Design review of a minibinder against a Nicotiana zinc-binding domain protein

A tryptophan on one of the target's helices is the landmark of this site, with phenylalanines and an arginine close by. The target is a reverse transcriptase zinc-binding domain-containing protein from Nicotiana, possibly just one domain of it. All structures and outcomes here are computed, so the effects are plausible predictions that no measurement has verified.

Target sequence: MDTPKHDSWLVRKIFEARKWLVAGIQELKTYVTQGKYNISKVYTSIQPQFPKVLWKALFITQGILPRHQFALWMAIHQRLATVDRLTKWGILVPKSCVLCTTDEEETHDHLFFECPYSKFIWQNLLSLFVTDRQIGRWQEEVEWLSTKIRSRNIQWKILGSAFAAAVYHIWTERNLRRFQNTRKENRDRVREIVLNCTLWEKDTVNGGQY

Starting binder, 63 residues: MKVEELFEEMVELISKEGPSEEEFDKQISKILKSIIESDDEEEIEDLEDLAEQLVLIYNLIFE

Structure prediction before any mutation:
Amino acid sequence: MDTPKHDSWLVRKIFEARKWLVAGIQELKTYVTQGKYNISKVYTSIQPQFPKVLWKALFITQGILPRHQFALWMAIHQRLATVDRLTKWGILVPKSCVLCTTDEEETHDHLFFECPYSKFIWQNLLSLFVTDRQIGRWQEEVEWLSTKIRSRNIQWKILGSAFAAAVYHIWTERNLRRFQNTRKENRDRVREIVLNCTLWEKDTVNGGQY
Amino acid sequence: MKVEELFEEMVELISKEGPSEEEFDKQISKILKSIIESDDEEEIEDLEDLAEQLVLIYNLIFE
């Protein structure tokens, strides 16, 4: 069904935009999953290098919003439809990252966290909890944080929630810029994440008290 | 739950007047549970597509 029968023009507008996006994603999924010989699957073996036990703690931390949790799931499995993946499947889209002005190609590693936009977000969140830590590559950040969140210290669990939120907000901003021509500053996204973490801490420490 | 049932629930959610952020998050959580419990790659991909659509619609309404 291309357009719902409902009288809501907002719902119709969502389905029209969705049709374009779904078609692109479906083509990519077909290429990735059809063949036993898919070369991109060989290069995405980084995911098998993370034992499920290691990153699972990040994923199941209590208090993570479901949409943040889904974004984290997709990022950990490197299934986000970044432009480098779309290009491999013959889908022609502008290659440059829409979050920064450096003319860098949009890849998973660029988005998380080589891009100045995304680096600002994760660095500012990280610096609230840890001094003197430099942001490494995606794999290093996942591995490091997964180890820390197994601690009983609630501050690490809050940072884990902030990490999932950062992944969600970065991918959301990328999509908003490409498909809806709207944008937020990275500092505004940091502020939203921090506010959510503050509410999370109050709920956890005080058993739901504000 | 099957992909078709989750898709029908999604359509029902987005067709009503004034869906809440909590209703979107509950639906995403249902889909994510089905993804985690599945070992059928084709089913997982369909469920991931469905959840991604729901997040995009959430962003259109609330962002």

The binder has three helices. Its second runs past the target's Pro66, Arg67, Phe70 and Trp73, and its third stretches from the target's Arg79 toward Tyr168 and Asn175. Each round mutates the reference, meaning the best design so far, and is compared with it.

Round 1. Under I36F/A51G, predicted affinity for the target goes up, and the variant becomes the reference. On the second helix, Ile36 lay against the target's Phe59 and Trp73, whereas Phe36 meets only Trp73, a natural partner for an aromatic ring. On the third, Gly51 gives up most of alanine's contact with the target's Phe70. The binder repositions, bringing its Ile28 onto Phe70 and its Glu63 into a hydrogen bond with the target's Tyr168. Either mutation could be responsible.

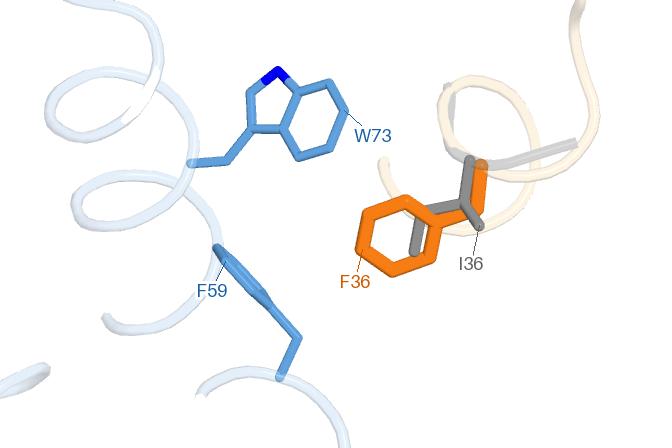
I36F beside the target's Phe59 and Trp73, with the old side chain gray, the new one orange and target residues blue. Each close-up shows one of several predicted models, with close polar atoms joined by dashes; the text follows the consensus of the predictions, so the two can differ.

Round 2. The E48N/E63L variant is one to drop, predicted to bind far worse. Glu48, on the third helix, formed a salt bridge with the target's Arg79 and a hydrogen bond to Trp73. The shorter, neutral Asn48 keeps only the hydrogen bond of these. At the binder's tail, Leu63 rests on the target's Thr172 and Leu176 but cannot reproduce glutamate's bonds to Tyr168 and Arg189. Losing either carboxylate may be costly.

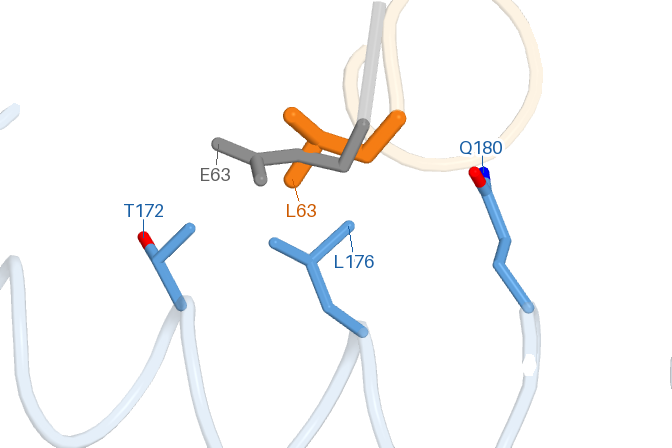
E63L with the target's Thr172, Leu176 and Gln180.

Round 3. The modelled interaction between the target and the E45P/E48Q variant suffers badly. No reliable binding arrangement emerges, so there are no new contacts to read. Both glutamates paired with the target's Arg79, and both replacements are neutral. Proline may also distort the third helix.

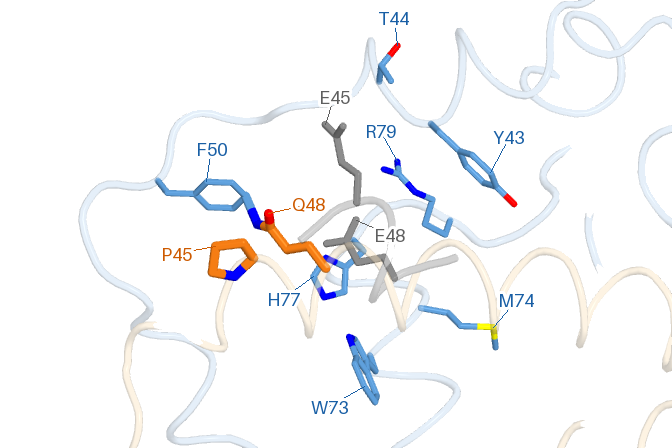
E48Q and E45P near the target's Thr44, Trp73 and Arg79.

Round 4. With L32R/E41Y applied, predicted binding is sharply reduced. Leu32, on the second helix, sat against the target's Pro66, Gln69 and Phe70. Arg32 hydrogen-bonds to Gln69 but leaves Pro66, and brings a charge into largely nonpolar surroundings. Tyr41, on the third helix, exchanges a salt bridge with the target's Arg79 for contact with Ile39. The charge at 32 is a plausible cause, though it is not tested alone.

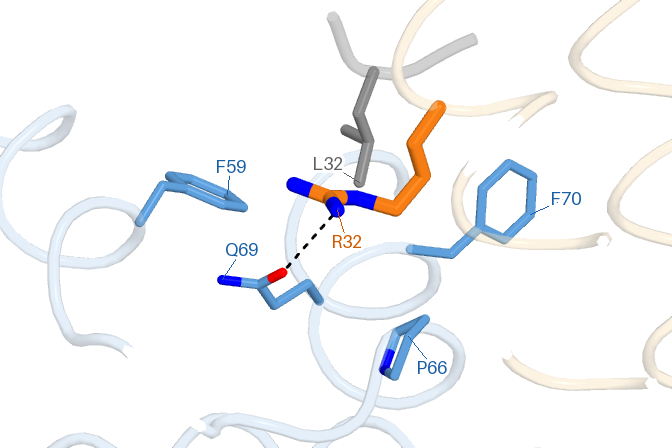
L32R among the target's Phe59, Pro66, Gln69 and Phe70.

Round 5. Under V3A, predicted affinity holds about steady, and the reference stays. Neither side chain at this first-helix position makes lasting contact with the target. The binder shifts and loses the Glu41 salt bridge and Glu63's hydrogen bond to the target's Tyr168, suggesting that neither is essential by itself.

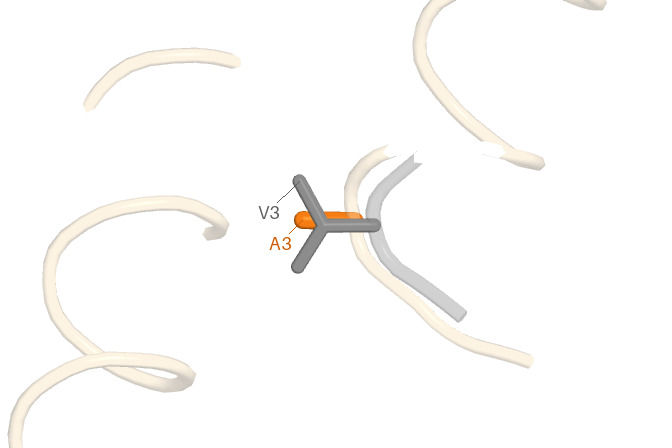
V3A, with no target residue near enough to be drawn.

Round 6. The F36I/E41P variant is another to drop, expected to bind worse. The restored Ile36 touches the target's Phe59 instead of Trp73, while Pro41 loses the salt bridge to Arg79 and finds no other partner. This fits a preference for a ring against Trp73, but the proline could also account for the decline.

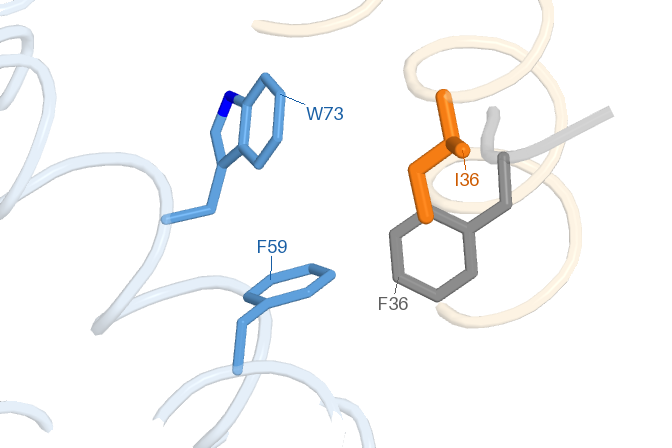
F36I with the target's Phe59 and Trp73.

Round 7. The computed interaction between the target and the V3Y variant is essentially unaffected, and the reference is retained. The binder moves, but even tyrosine makes no sustained target contact from here. Position 3 seems indifferent to side-chain size.

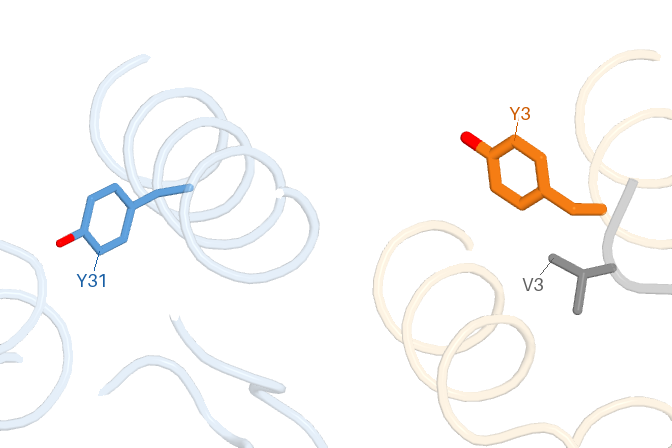
V3Y and the target's Tyr31.

Round 8. With L32I/Q53M applied, binding is predicted to be reduced. Ile32 keeps leucine's partners on the target and adds Phe59. On the third helix, Gln53 grazed the target's Gly24 and Leu28, and Met53 just as faintly brushes Leu21 and Val22. These contacts do not explain the loss, although isoleucine's branch near the backbone may suit the helix less well.

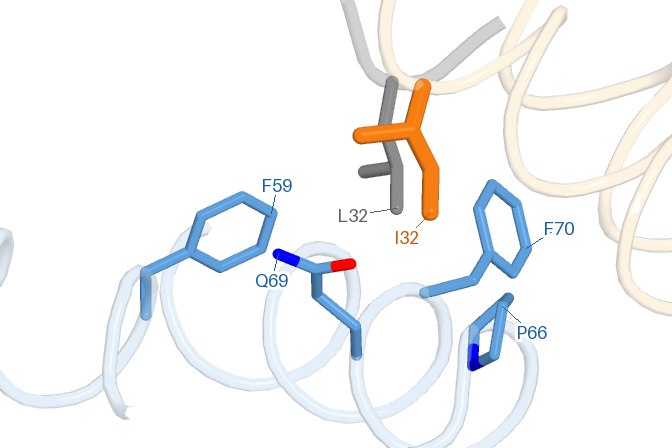
L32I among the target's Phe59, Pro66, Gln69 and Phe70.

Round 9. Under G51F, predicted affinity goes down steeply. The model can no longer place the binder with confidence. Gly51 lay just at the edge of contact with the target's Phe70, and the likely reading is that a bulky ring has no room there. Alanine was accommodated in the starting design, so the position appears to need a small residue.

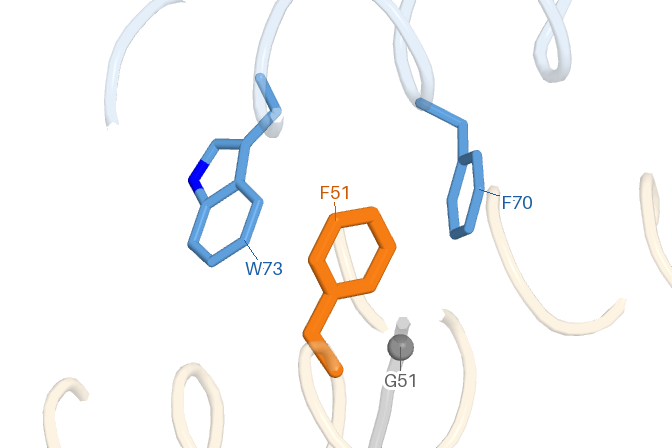
G51F beside the target's Phe70 and Trp73.

Round 10. The E4M/I44F variant is discarded, with far weaker predicted binding. Position 4, on the first helix, stays clear of the target with either residue. Ile44, on the third, only skimmed the target's Arg79, whereas Phe44 lies on Trp73. The binder shifts and its Glu41 leaves Arg79. The added ring may crowd a tryptophan that already has partners, but the contacts do not settle the cause.

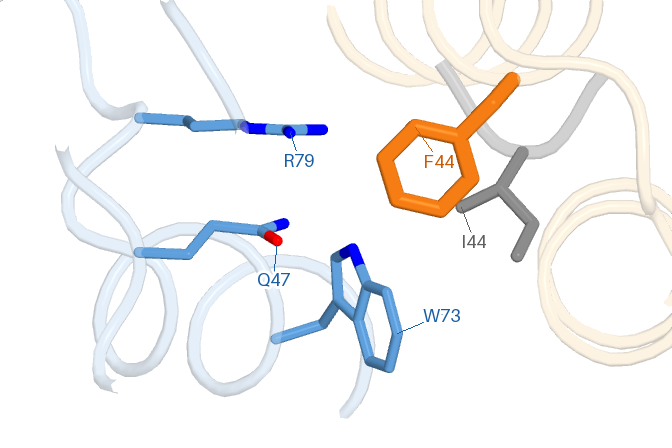
I44F near the target's Gln47, Trp73 and Arg79.

Round 11. The predicted interaction between the target and the K26E/E52M variant benefits, making this the new reference. Position 26, on the second helix, has no regular target partner before or after. Glu52, on the third, held a charge against the target's Phe70. Met52 keeps that contact and extends to Leu21, Met74, Leu80 and Ala81, a greasy pocket well suited to a flexible nonpolar chain. The binder's Asn59 also gains a hydrogen bond to the target's Thr172, while the Glu41 salt bridge goes. Methionine is the likelier contributor, though the pair is never separated.

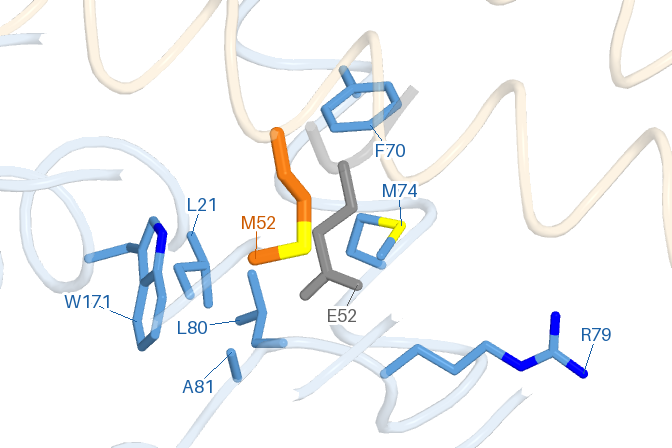
E52M among the target's Leu21, Phe70, Met74, Leu80 and Ala81.

Round 12. With I35K applied, modelled binding is greatly reduced. Lys35, on the second helix, still touches the target's Trp73 as isoleucine did, but the binder's Glu48 loses its hydrogen bond to that ring and its Val55 comes off the target's Phe70. A positive charge here probably unsettles the arrangement around the tryptophan.

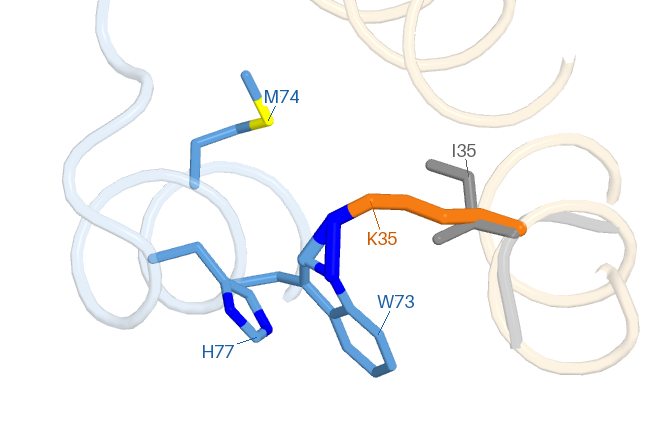
I35K with the target's Trp73, Met74 and His77.

Round 13. Under D25T/E63M, expected affinity goes down heavily. The complex has no dependable predicted structure. Asp25, on the second helix, held the target's Arg67 through a salt bridge and a hydrogen bond to its backbone, while Glu63 bonded to Tyr168 and Arg189. Neither threonine nor methionine can pair with an arginine's charge, and the damage cannot be divided between them.

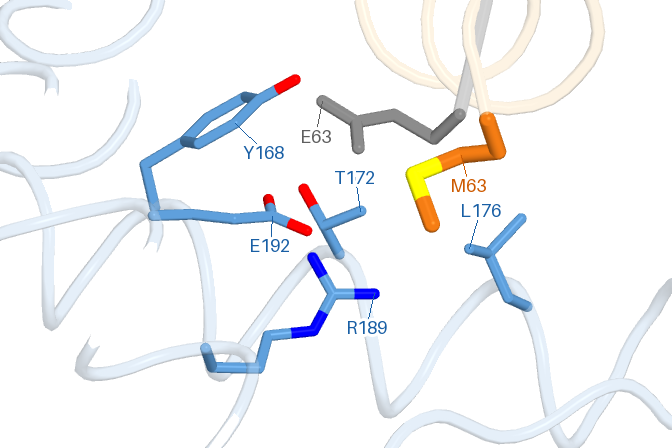
E63M placed on the reference pose, near the target's Tyr168, Thr172, Leu176 and Arg189.

Round 14. The E41N/E48F variant is dropped, computed to bind much worse. Position 41 is marginal to the interface with either residue. Phe48 covers the target's Trp73, Met74 and Arg79 but offers neither glutamate's hydrogen bond nor its salt bridge. The binder's Met52 also slips off the target's Phe70. Its Glu45 picks up Arg79, evidently without compensating.

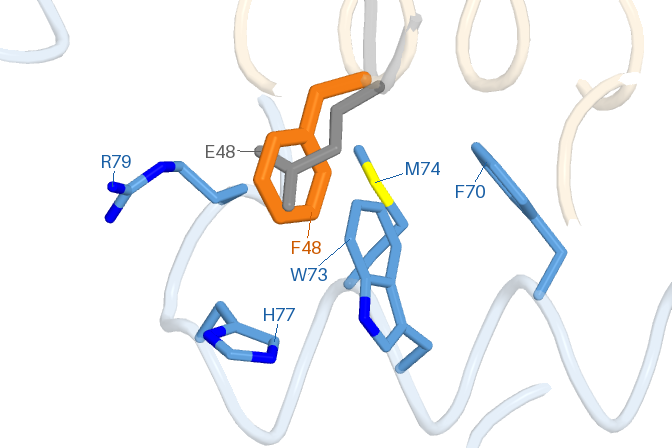
E48F among the target's Phe70, Trp73, Met74 and Arg79.

Round 15. The modelled interaction between the target and the E63D variant suffers. Asp63 keeps the charge but touches only the target's Leu176, giving up Thr172, the hydrogen bond to Tyr168 and the salt bridge to Arg189. Charge alone seems insufficient, and the tail probably needs glutamate's reach too.

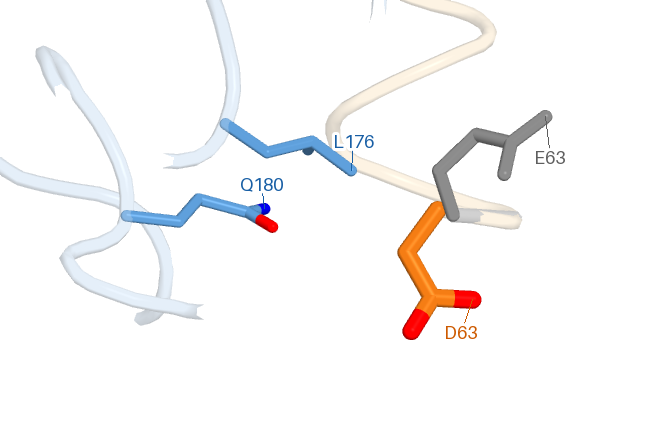
E63D with the target's Leu176 and Gln180.

Round 16. With N59Q applied, predicted binding is enhanced, and the variant takes over as the reference. Asn59, late in the third helix, hydrogen-bonded to the target's Tyr168, Thr172 and Asn175. Gln59 keeps the bonds to Thr172 and Asn175 and lies against Tyr168 instead, as the binder shifts. The extra methylene plausibly adds nonpolar contact while leaving the amide with polar partners.

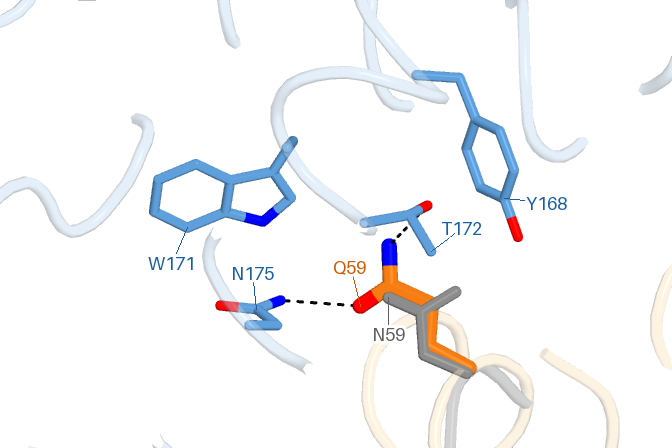
N59Q with the target's Tyr168, Trp171, Thr172 and Asn175.

Round 17. Under E48L, predicted affinity goes down sharply. Leu48 touches the same target residues as glutamate, namely Trp73, Met74 and Arg79, but makes neither the hydrogen bond nor the salt bridge. This mutation isolates the position. Since asparagine, glutamine and phenylalanine also appeared in much weaker variants, the carboxylate is probably what matters.

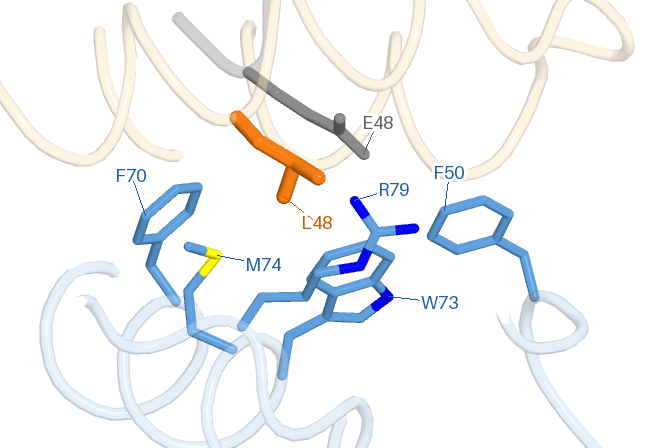
E48L among the target's Phe70, Trp73, Met74 and Arg79.

Round 18. The D25E variant brings no real gain or loss in predicted binding, and is not carried forward. Glu25 preserves aspartate's contact with the target's Pro66 and its bonds to Arg67. It also lies along that arginine, which gains a salt bridge from the binder's Glu63, to no clear benefit. Either acid seems to serve here.

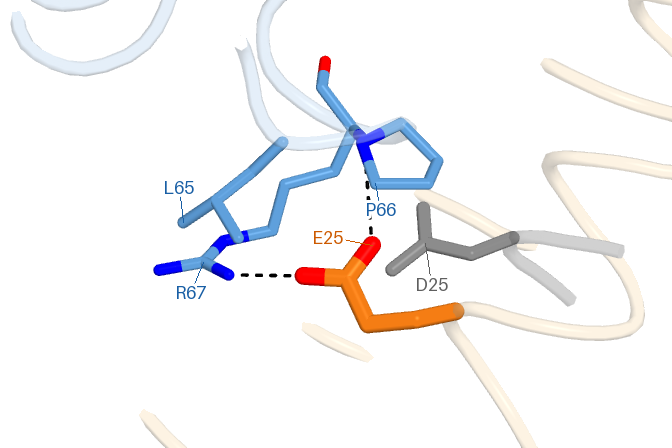
D25E with the target's Leu65, Pro66 and Arg67.

The best design overall is the reference from round 16, carrying K26E/I36F/A51G/E52M/N59Q. It is predicted to bind far better than the start, with a confidently modelled interface.

Final binder: MKVEELFEEMVELISKEGPSEEEFDEQISKILKSIFESDDEEEIEDLEDLGMQLVLIYQLIFE

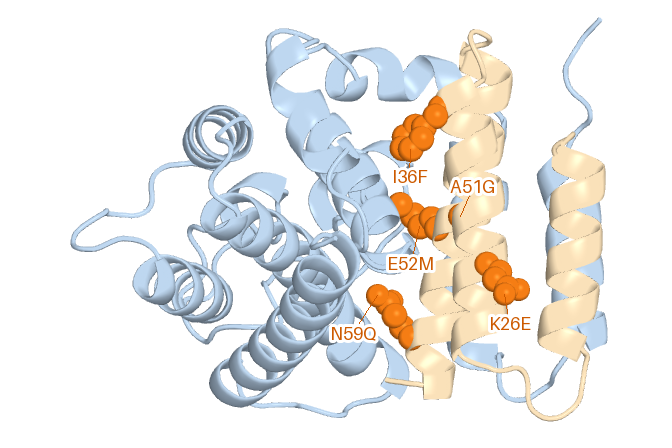
The final complex, with the target pale blue, the binder pale orange and side chains that differ from the start as orange spheres.

The predictions favor a binder that surrounds the target's Trp73 and Phe70 with nonpolar side chains. On the second helix, that means Ile35 and probably Phe36 against the tryptophan, with Ile28 and Leu32 across Pro66 and Phe70. On the third, it means a small residue at 51 and a flexible hydrophobe such as Met52 reaching the target's Met74 and Leu80. The preferences at 32, 36 and 52 are less certain, since they come from paired mutations.

Around that core, the predictions favor well-placed polar groups. The binder's Glu48, linking the target's Trp73 and Arg79, has the strongest support. Position 25 takes either acid against the target's Arg67, while Gln59 and Glu63 suit the patch around Tyr168 and Thr172 better than their shorter counterparts. Position 3 offers little to gain.

The changes to avoid are a neutral residue at 48, lysine at 35, bulk at 51 and a shorter acid at 63. Arginine at 32, a ring at 44 and prolines in the third helix are also suspect. Extra contact does not by itself improve predicted binding to this target, least of all when it costs the carboxylate beside Trp73.